The target was the UPF0538 protein C2orf76 homolog from Deuterostomia. Its site combined strand, loop and helix residues with the C-terminal tail.

Target sequence: MAAEEATLTVRLIRSFEHRNFKPVVYHGVNLHQTVKEFIIFLKQDVPLRTSLPPPLRNYKYDTLKILHQAHKAKTNELVLGLEDDDTLLLKEDRTLKDSGVASETEIAFFCGEDYKRYKANPISSW

Starting minibinder, 83 residues: SHEEVDRLASKVLYELKSALKNGEDWKKVLKREIDIVFKELKSPEDQKEFLELMIFIVENLKNPYFRKNRKDIVKILKEVLNQ

The predicted pose of the binder on its target:
């Protein structure tokens, strides 16, 4: 079976409150891999990227959520939209394709516990 | 811990923002706040993480008081990091 490949932008979110994030572009991403496999790959790759500031390389990212790249998403106040978790948080046992990931999709990669805490009190003064 | 480092970074940013806005001696405030943080963060690794996080935050903040003084703030943070 030929792999269906995509170019994805992964938004590494170190801090929701301070809006500390950087995009990383990944080419040739196999969309038939599982979300779990992709998370494992990202956890192994991100620490090796010497072009990233140390606070972004050495953090406990574990959760993926789709940013609506193909549709305009309103993110003026927030680094990541807080709505639609039921559909946009990626489930580890599904493939990227079944999760709605396509070429040019932007996906946020962050610490799930940080996201939960931020959602409970989404304050940004910066 | 990451949570403690994040909390302390937020506190220092708030105090520094207030000093910048009010025309206070922000260099003195920043140095004072770093000293306080280092008393709370005993681990050299956490102290390094704090400074690296502060530099990253300050380099990317939109706030105009931080933009105006960014270079000088980062210089002080890097000087402490290299001690």
């Amino acid at each position: 079976m030929a792999a269906e490949e995509a170019t994805l932008t992964v938004r590494l979110i170190r801090s929701f409150e301070h809006r500390n994030f950087k995009p990383v572009v990944y080419h040739g991403v196999n969309l038939h891999q599982t979300v779990k496999e992709f998370i494992i790959f990202l956890k192994q790759d991100v620490p090796l990227r010497t072009s990233l500031p140390p606070p972004l390389r050495n953090y406990k990212y574990d959760t993926l959520k789709i940013l609506h790249q193909a549709h305009k998403a309103k993110t003026n106040e927030l680094v990541l939209g807080l709505e639609d978790d039921d559909t946009l948080l990626l489930k580890e046992d599904r493939t990227l394709k079944d999760s709605g990931v396509a070429s040019e999709t932007e996906i946020a990669f962050f610490c799930g516990e940080d996201y939960k805490r931020y959602k409970a009190n989404p304050i940004s003064s910066w | 811990s990451h949570e403690e480092v994040d909390r302390l970074a937020s506190k220092v940013l708030y105090e520094l923002k207030s000093a910048l806005k009010n025309g206070e001696d922000w260099k003195k405030v920043l140095k004072r706040e770093i000293d306080i943080v280092f008393k709370e963060l005993k681990s050299p690794e956490d102290q390094k993480e704090f400074l690296e996080l502060m530099i990253f935050i300050v380099e990317n903040l939109k706030n105009p008081y931080f933009r105006k003084n960014r270079k000088d703030i980062v210089k002080i943070l890097k000087e402490v990091l290299n001690q």

Initially, binder helix 1 met target R14, H18, K60, S125 and W126, while helix 3 covered a patch including target N20 and P53 to L56. All structures and outcomes here were computed, and none was checked by experiment. Each round mutated the best design so far, the incumbent, and mutations were carried forward only where stated.

Round 1, E3A/K17R/E33Q, was predicted to be harmless. Binder A3 gave up a salt bridge to target K60, while R17 added a hydrogen bond to target S125, so loss and gain may have cancelled. Position 33 lay off the interface.

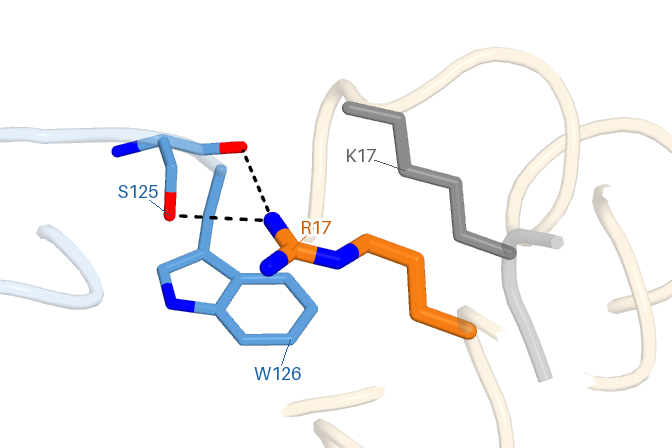
Binder K17R beside target S125 and W126, with the old side chain gray, the new one orange and target residues blue. These views use one predicted model apiece and draw its polar contacts as dashes; the text follows the consensus of the predictions, so the two can differ.

In round 2, H2Y/E49S/N60Q/F66N left predicted binding about the same. Binder Y2 settled against target N58, Y59 and K60, and Q60 hydrogen-bonded to target N20. Possibly offsetting this, N66 lost the phenylalanine's packing against target W126, and S49 a marginal contact with target R14.

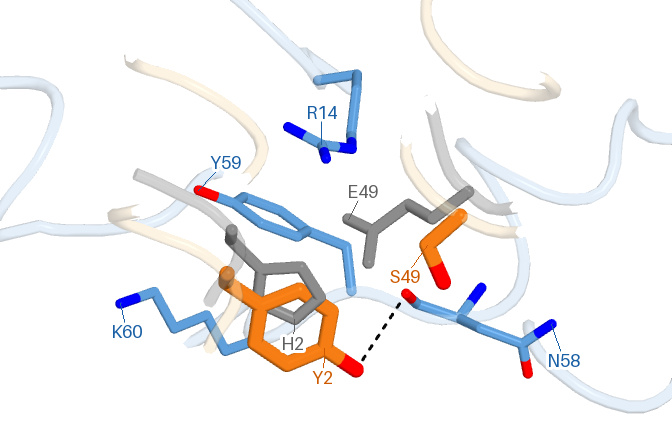
H2Y/E49S near target R14, N58, Y59 and K60.

For I76V, in round 3, the predicted effect was neutral. Neither side chain at this helix 4 position engaged the target.

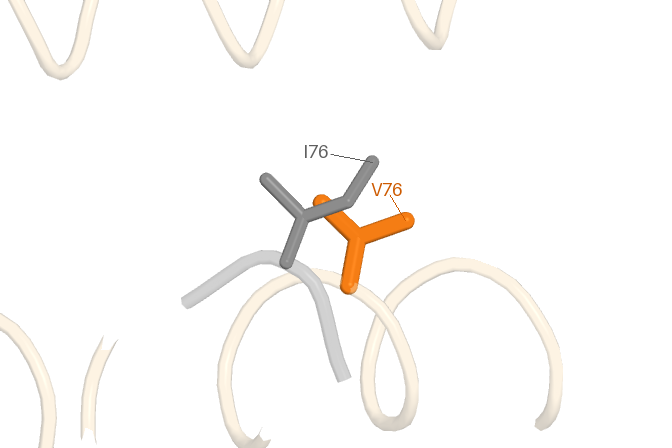
I76V, with no target residue near enough to draw.

Round 4 introduced F56V/N60Q, which was predicted to improve binding and became the incumbent. The smaller binder V56 kept target P53 but released N20 and L56, while the longer Q60 reached the backbone of target F21 with a hydrogen bond. Trimming the ring may have let helix 3 sit better, though neither mutation was tested alone.

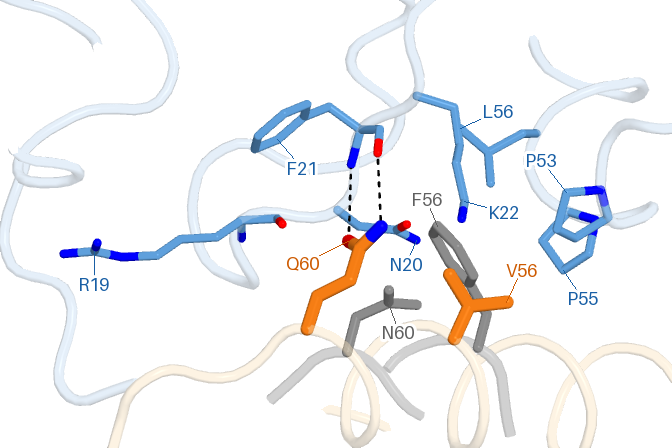
F56V/N60Q among target N20, F21, P53 and L56.

H2M, in round 5, was predicted to be helpful and was retained. Methionine lay against target Y59, as histidine had, while binder S10 and E49 lost polar links to target H18 and R14, respectively. These contacts did not explain the gain.

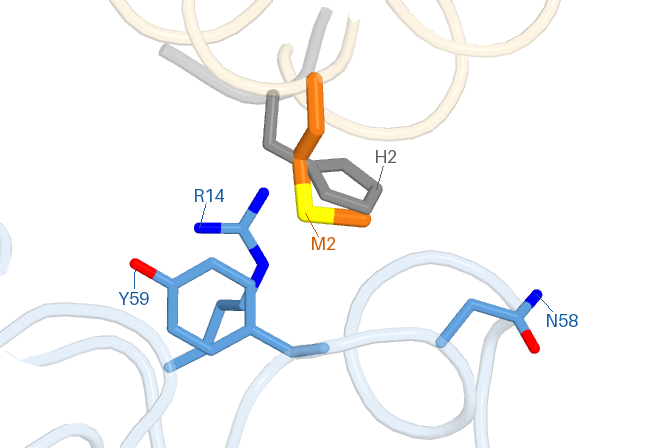
H2M beside target R14, N58 and Y59.

With M2F/Y14D/Q60I/L61I, the round 6 design was expected to be a far weaker binder. Isoleucine at binder position 60 could not keep the side-chain hydrogen bond to the backbone of target F21, and binder I61 and L13 lost target H18. Binder D14 swapped a hydrogen bond to target E17 for one to W126. Broader packing by F2 apparently could not compensate, but no single cause was isolated.

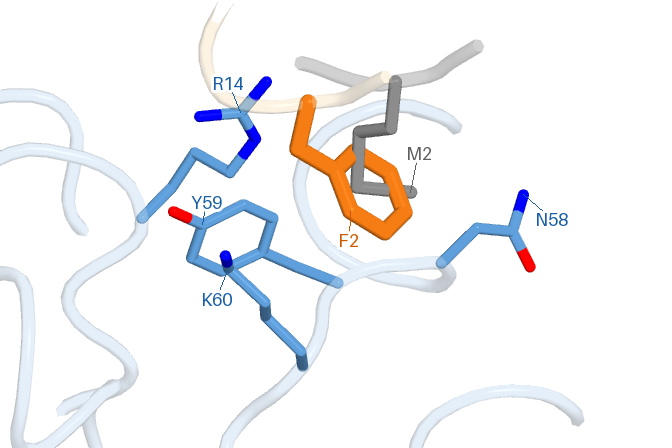
M2F beside target N58, Y59 and K60.

Round 7, V56G/K62R, was predicted to be very harmful. Binder R62 reproduced the lysine's contacts, including its closeness to the likewise positive target R19, whereas G56 abandoned target P53 and P55. Glycine, which offers no side chain and tends to destabilize helices, was the likelier cause. Binder E3 also lost its salt bridge.

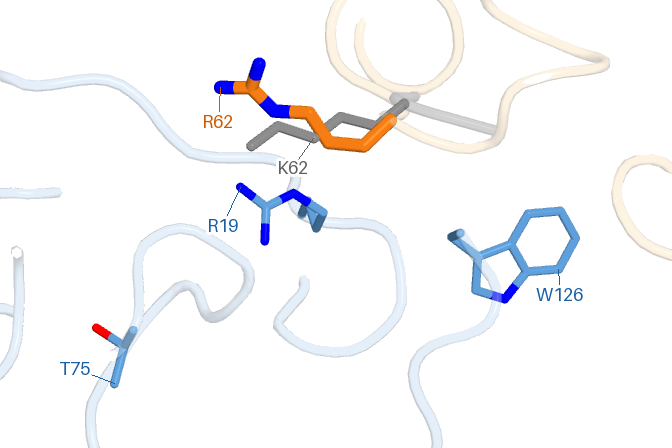
K62R near target R19, T75 and W126.

The round 8 variant, V12S/Y14R/K17R/I76V, was predicted to bind more tightly and took over as incumbent. Binder position 14 lost its hydrogen bond to target E17 and now only grazed W126, while binder R17 preserved the lysine's contacts with target S125 and W126. Positions 12 and 76 stayed clear of the target, leaving the gain unexplained.

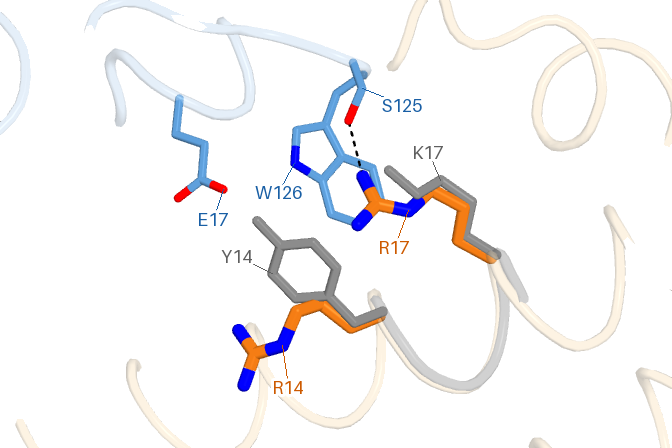
Y14R/K17R facing target E17, S125 and W126.

In round 9, R17T/I57N was predicted to impair binding severely. Binder N57 gained a hydrogen bond to target N20, but the short T17 lost the one to target S125, and binder K62 and N63 lost their backbone bonds to target W126. A looser hold on the target's tail was a plausible reason.

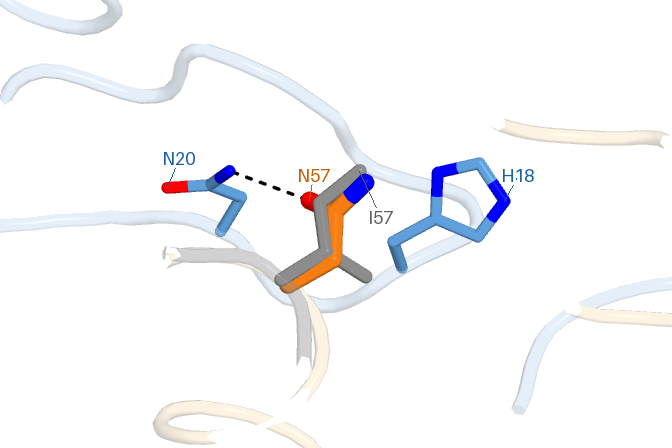
I57N beside target H18 and N20.

For round 10, I36K/V37A/V56F/E79K, the predicted effect was negative. Of the mutated residues, only F56 met the target, adding R14 and N20 to the valine's partners. The ring may have crowded this patch despite its wider contact, or the other mutations may have unsettled the binder's fold.

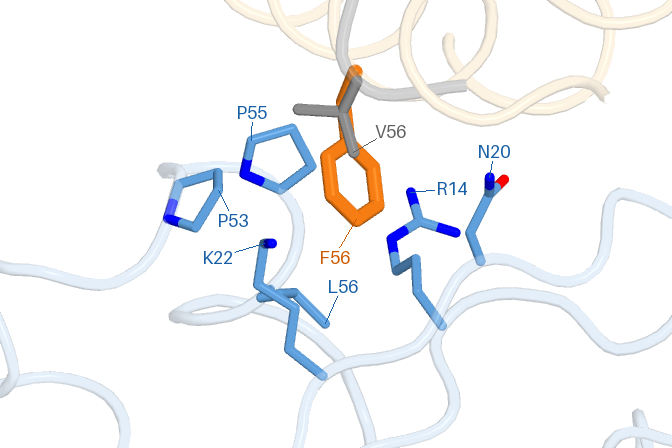
V56F among target R14, N20, P53, P55 and L56.

D72S, in round 11, was predicted to be harmless. This helix 4 position had no lasting contact with the target before or after.

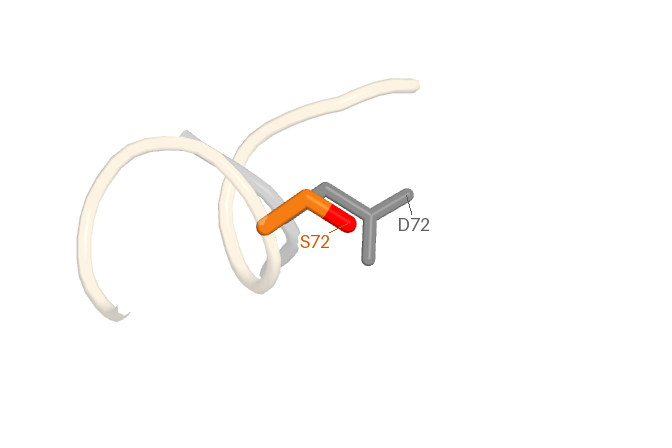
D72S, with no target residue in drawing range.

Round 12 brought R14V/L53F/I57N, which was expected to give a stronger binder and became the incumbent. Binder position 53 moved from target P55 to target R14 and S15, where a flat ring may have suited the arginine side chain. Binder N57 again hydrogen-bonded to target N20, and V14 only brushed target W126. The presence of I57N here pointed to R17T as the likelier liability in round 9.

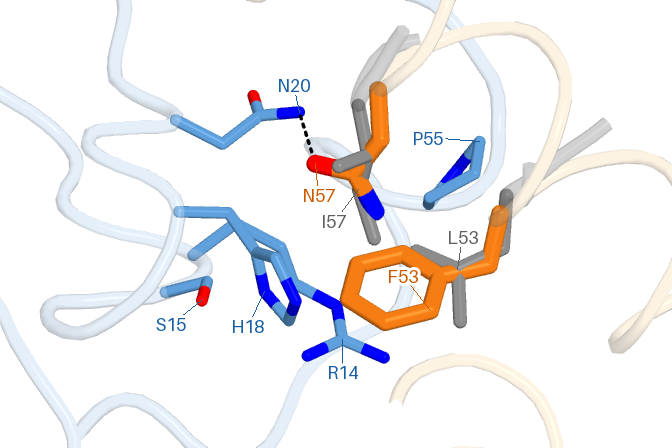
L53F/I57N near target R14, S15, H18, N20 and P55.

With F66W, the round 13 design was predicted to bind more weakly. Both rings rested on target W126, and other binder residues even gained contacts with the tail. The contacts gave no clear reason, although the larger indole may have fitted less well.

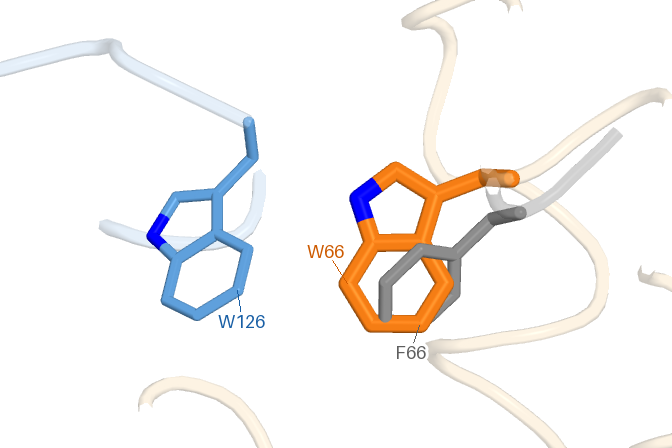
F66W beside target W126.

In round 14, R17K/F53Q was predicted to be very harmful. The binder could not be placed reliably, so contacts could not be read. Because earlier incumbents had carried K17, suspicion fell on exchanging the ring at binder position 53 for a polar amide.

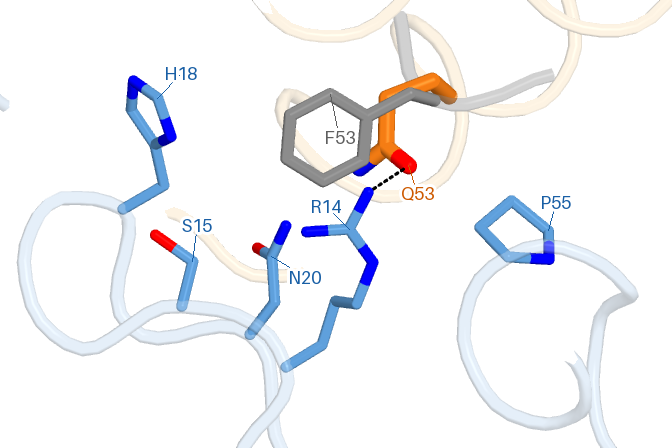
F53Q with target R14, S15, H18, N20 and P55.

Round 15, the reversion N57I, made little difference to predicted binding. Isoleucine still lay against target H18, and the backbone of binder V56 took over hydrogen bonding to target N20. The asparagine therefore seemed dispensable.

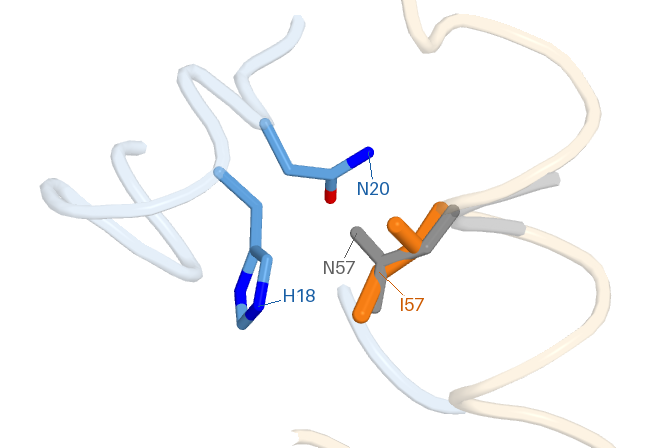
N57I beside target H18 and N20.

For M2F/D6E/F53G/V56F, in round 16, the predicted effect was strongly negative. No dependable model of the complex emerged. Binder D6 and F53 had both held target R14, through a salt bridge and packing, so altering them together may have undone that anchor, though F2 and F56 could have contributed.

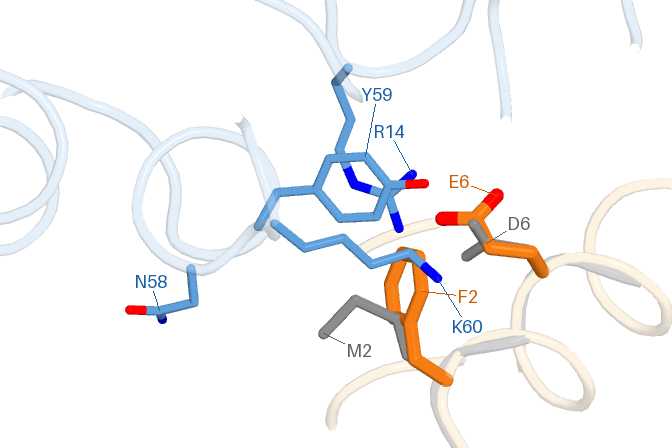
M2F/D6E, laid onto the incumbent's pose, near target R14, N58, Y59 and K60.

Round 17, F53L/N57I, was predicted to impair binding. Binder L53 returned to target P55, leaving R14 and S15, and I57 lost the hydrogen bond to target N20. Since N57I alone had been neutral, the comparison implicated F53L and suggested that phenylalanine had driven the gain in round 12.

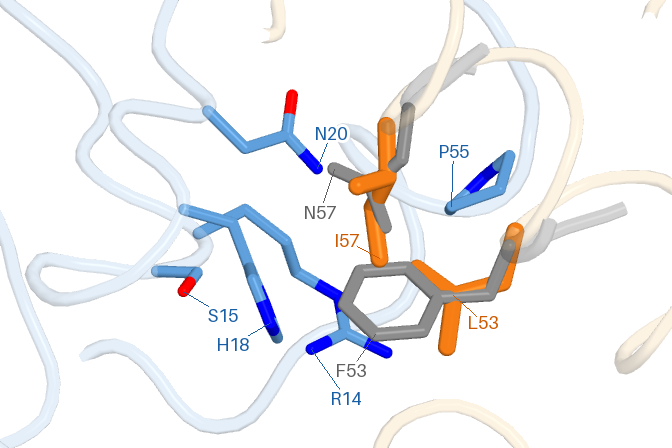
F53L/N57I near target R14, S15, H18, N20 and P55.

M2Q, in round 18, was predicted to be harmless. Glutamine leaned on target Y59 as methionine had, suggesting that this contact did not require a hydrophobic side chain.

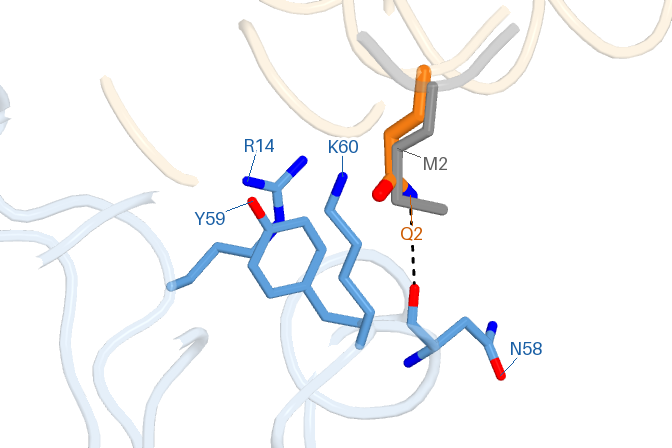
M2Q beside target N58, Y59 and K60.

The best design overall was that of round 12, which differed from the start by H2M/V12S/Y14V/K17R/L53F/F56V/I57N/N60Q/I76V. Its interface was modelled with confidence, and it was predicted to bind far more tightly than the starting design.

Final sequence: SMEEVDRLASKSLVELRSALKNGEDWKKVLKREIDIVFKELKSPEDQKEFLEFMIVNVEQLKNPYFRKNRKDIVKVLKEVLNQ

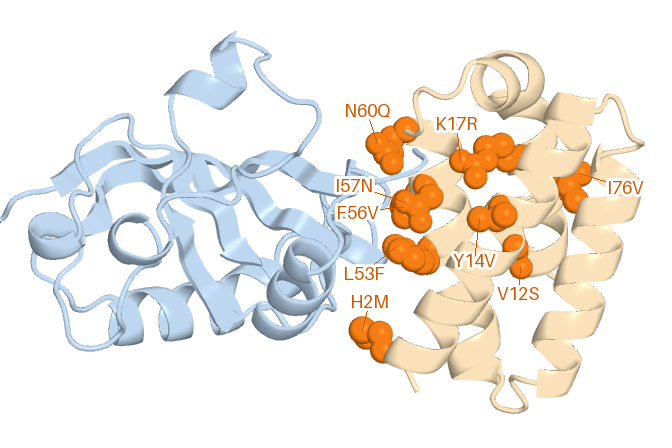
The final complex, with the target pale blue, the binder pale orange and side chains that differ from the start as orange spheres.

On binder helix 3, the predictions favored an aromatic F53 against target R14 and S15, and a compact, hydrophobic V56 on the target prolines, alongside E52. Position 57 accepted asparagine or isoleucine against target H18, and Q60 supplied a hydrogen bond to the target backbone. On helix 1, they favored methionine or glutamine at position 2 against target Y59, D6 paired with target R14, and a long, basic residue at 17 reaching target S125. Binder L13, L61 and F66 gave target W126 a hydrophobic seat.

The predictions disfavored tryptophan at binder position 66 and, relative to phenylalanine, leucine at 53. Less certainly, because these came with other mutations, they also argued against glutamine or glycine at 53, glycine or phenylalanine at 56, threonine at 17 and isoleucine at 60.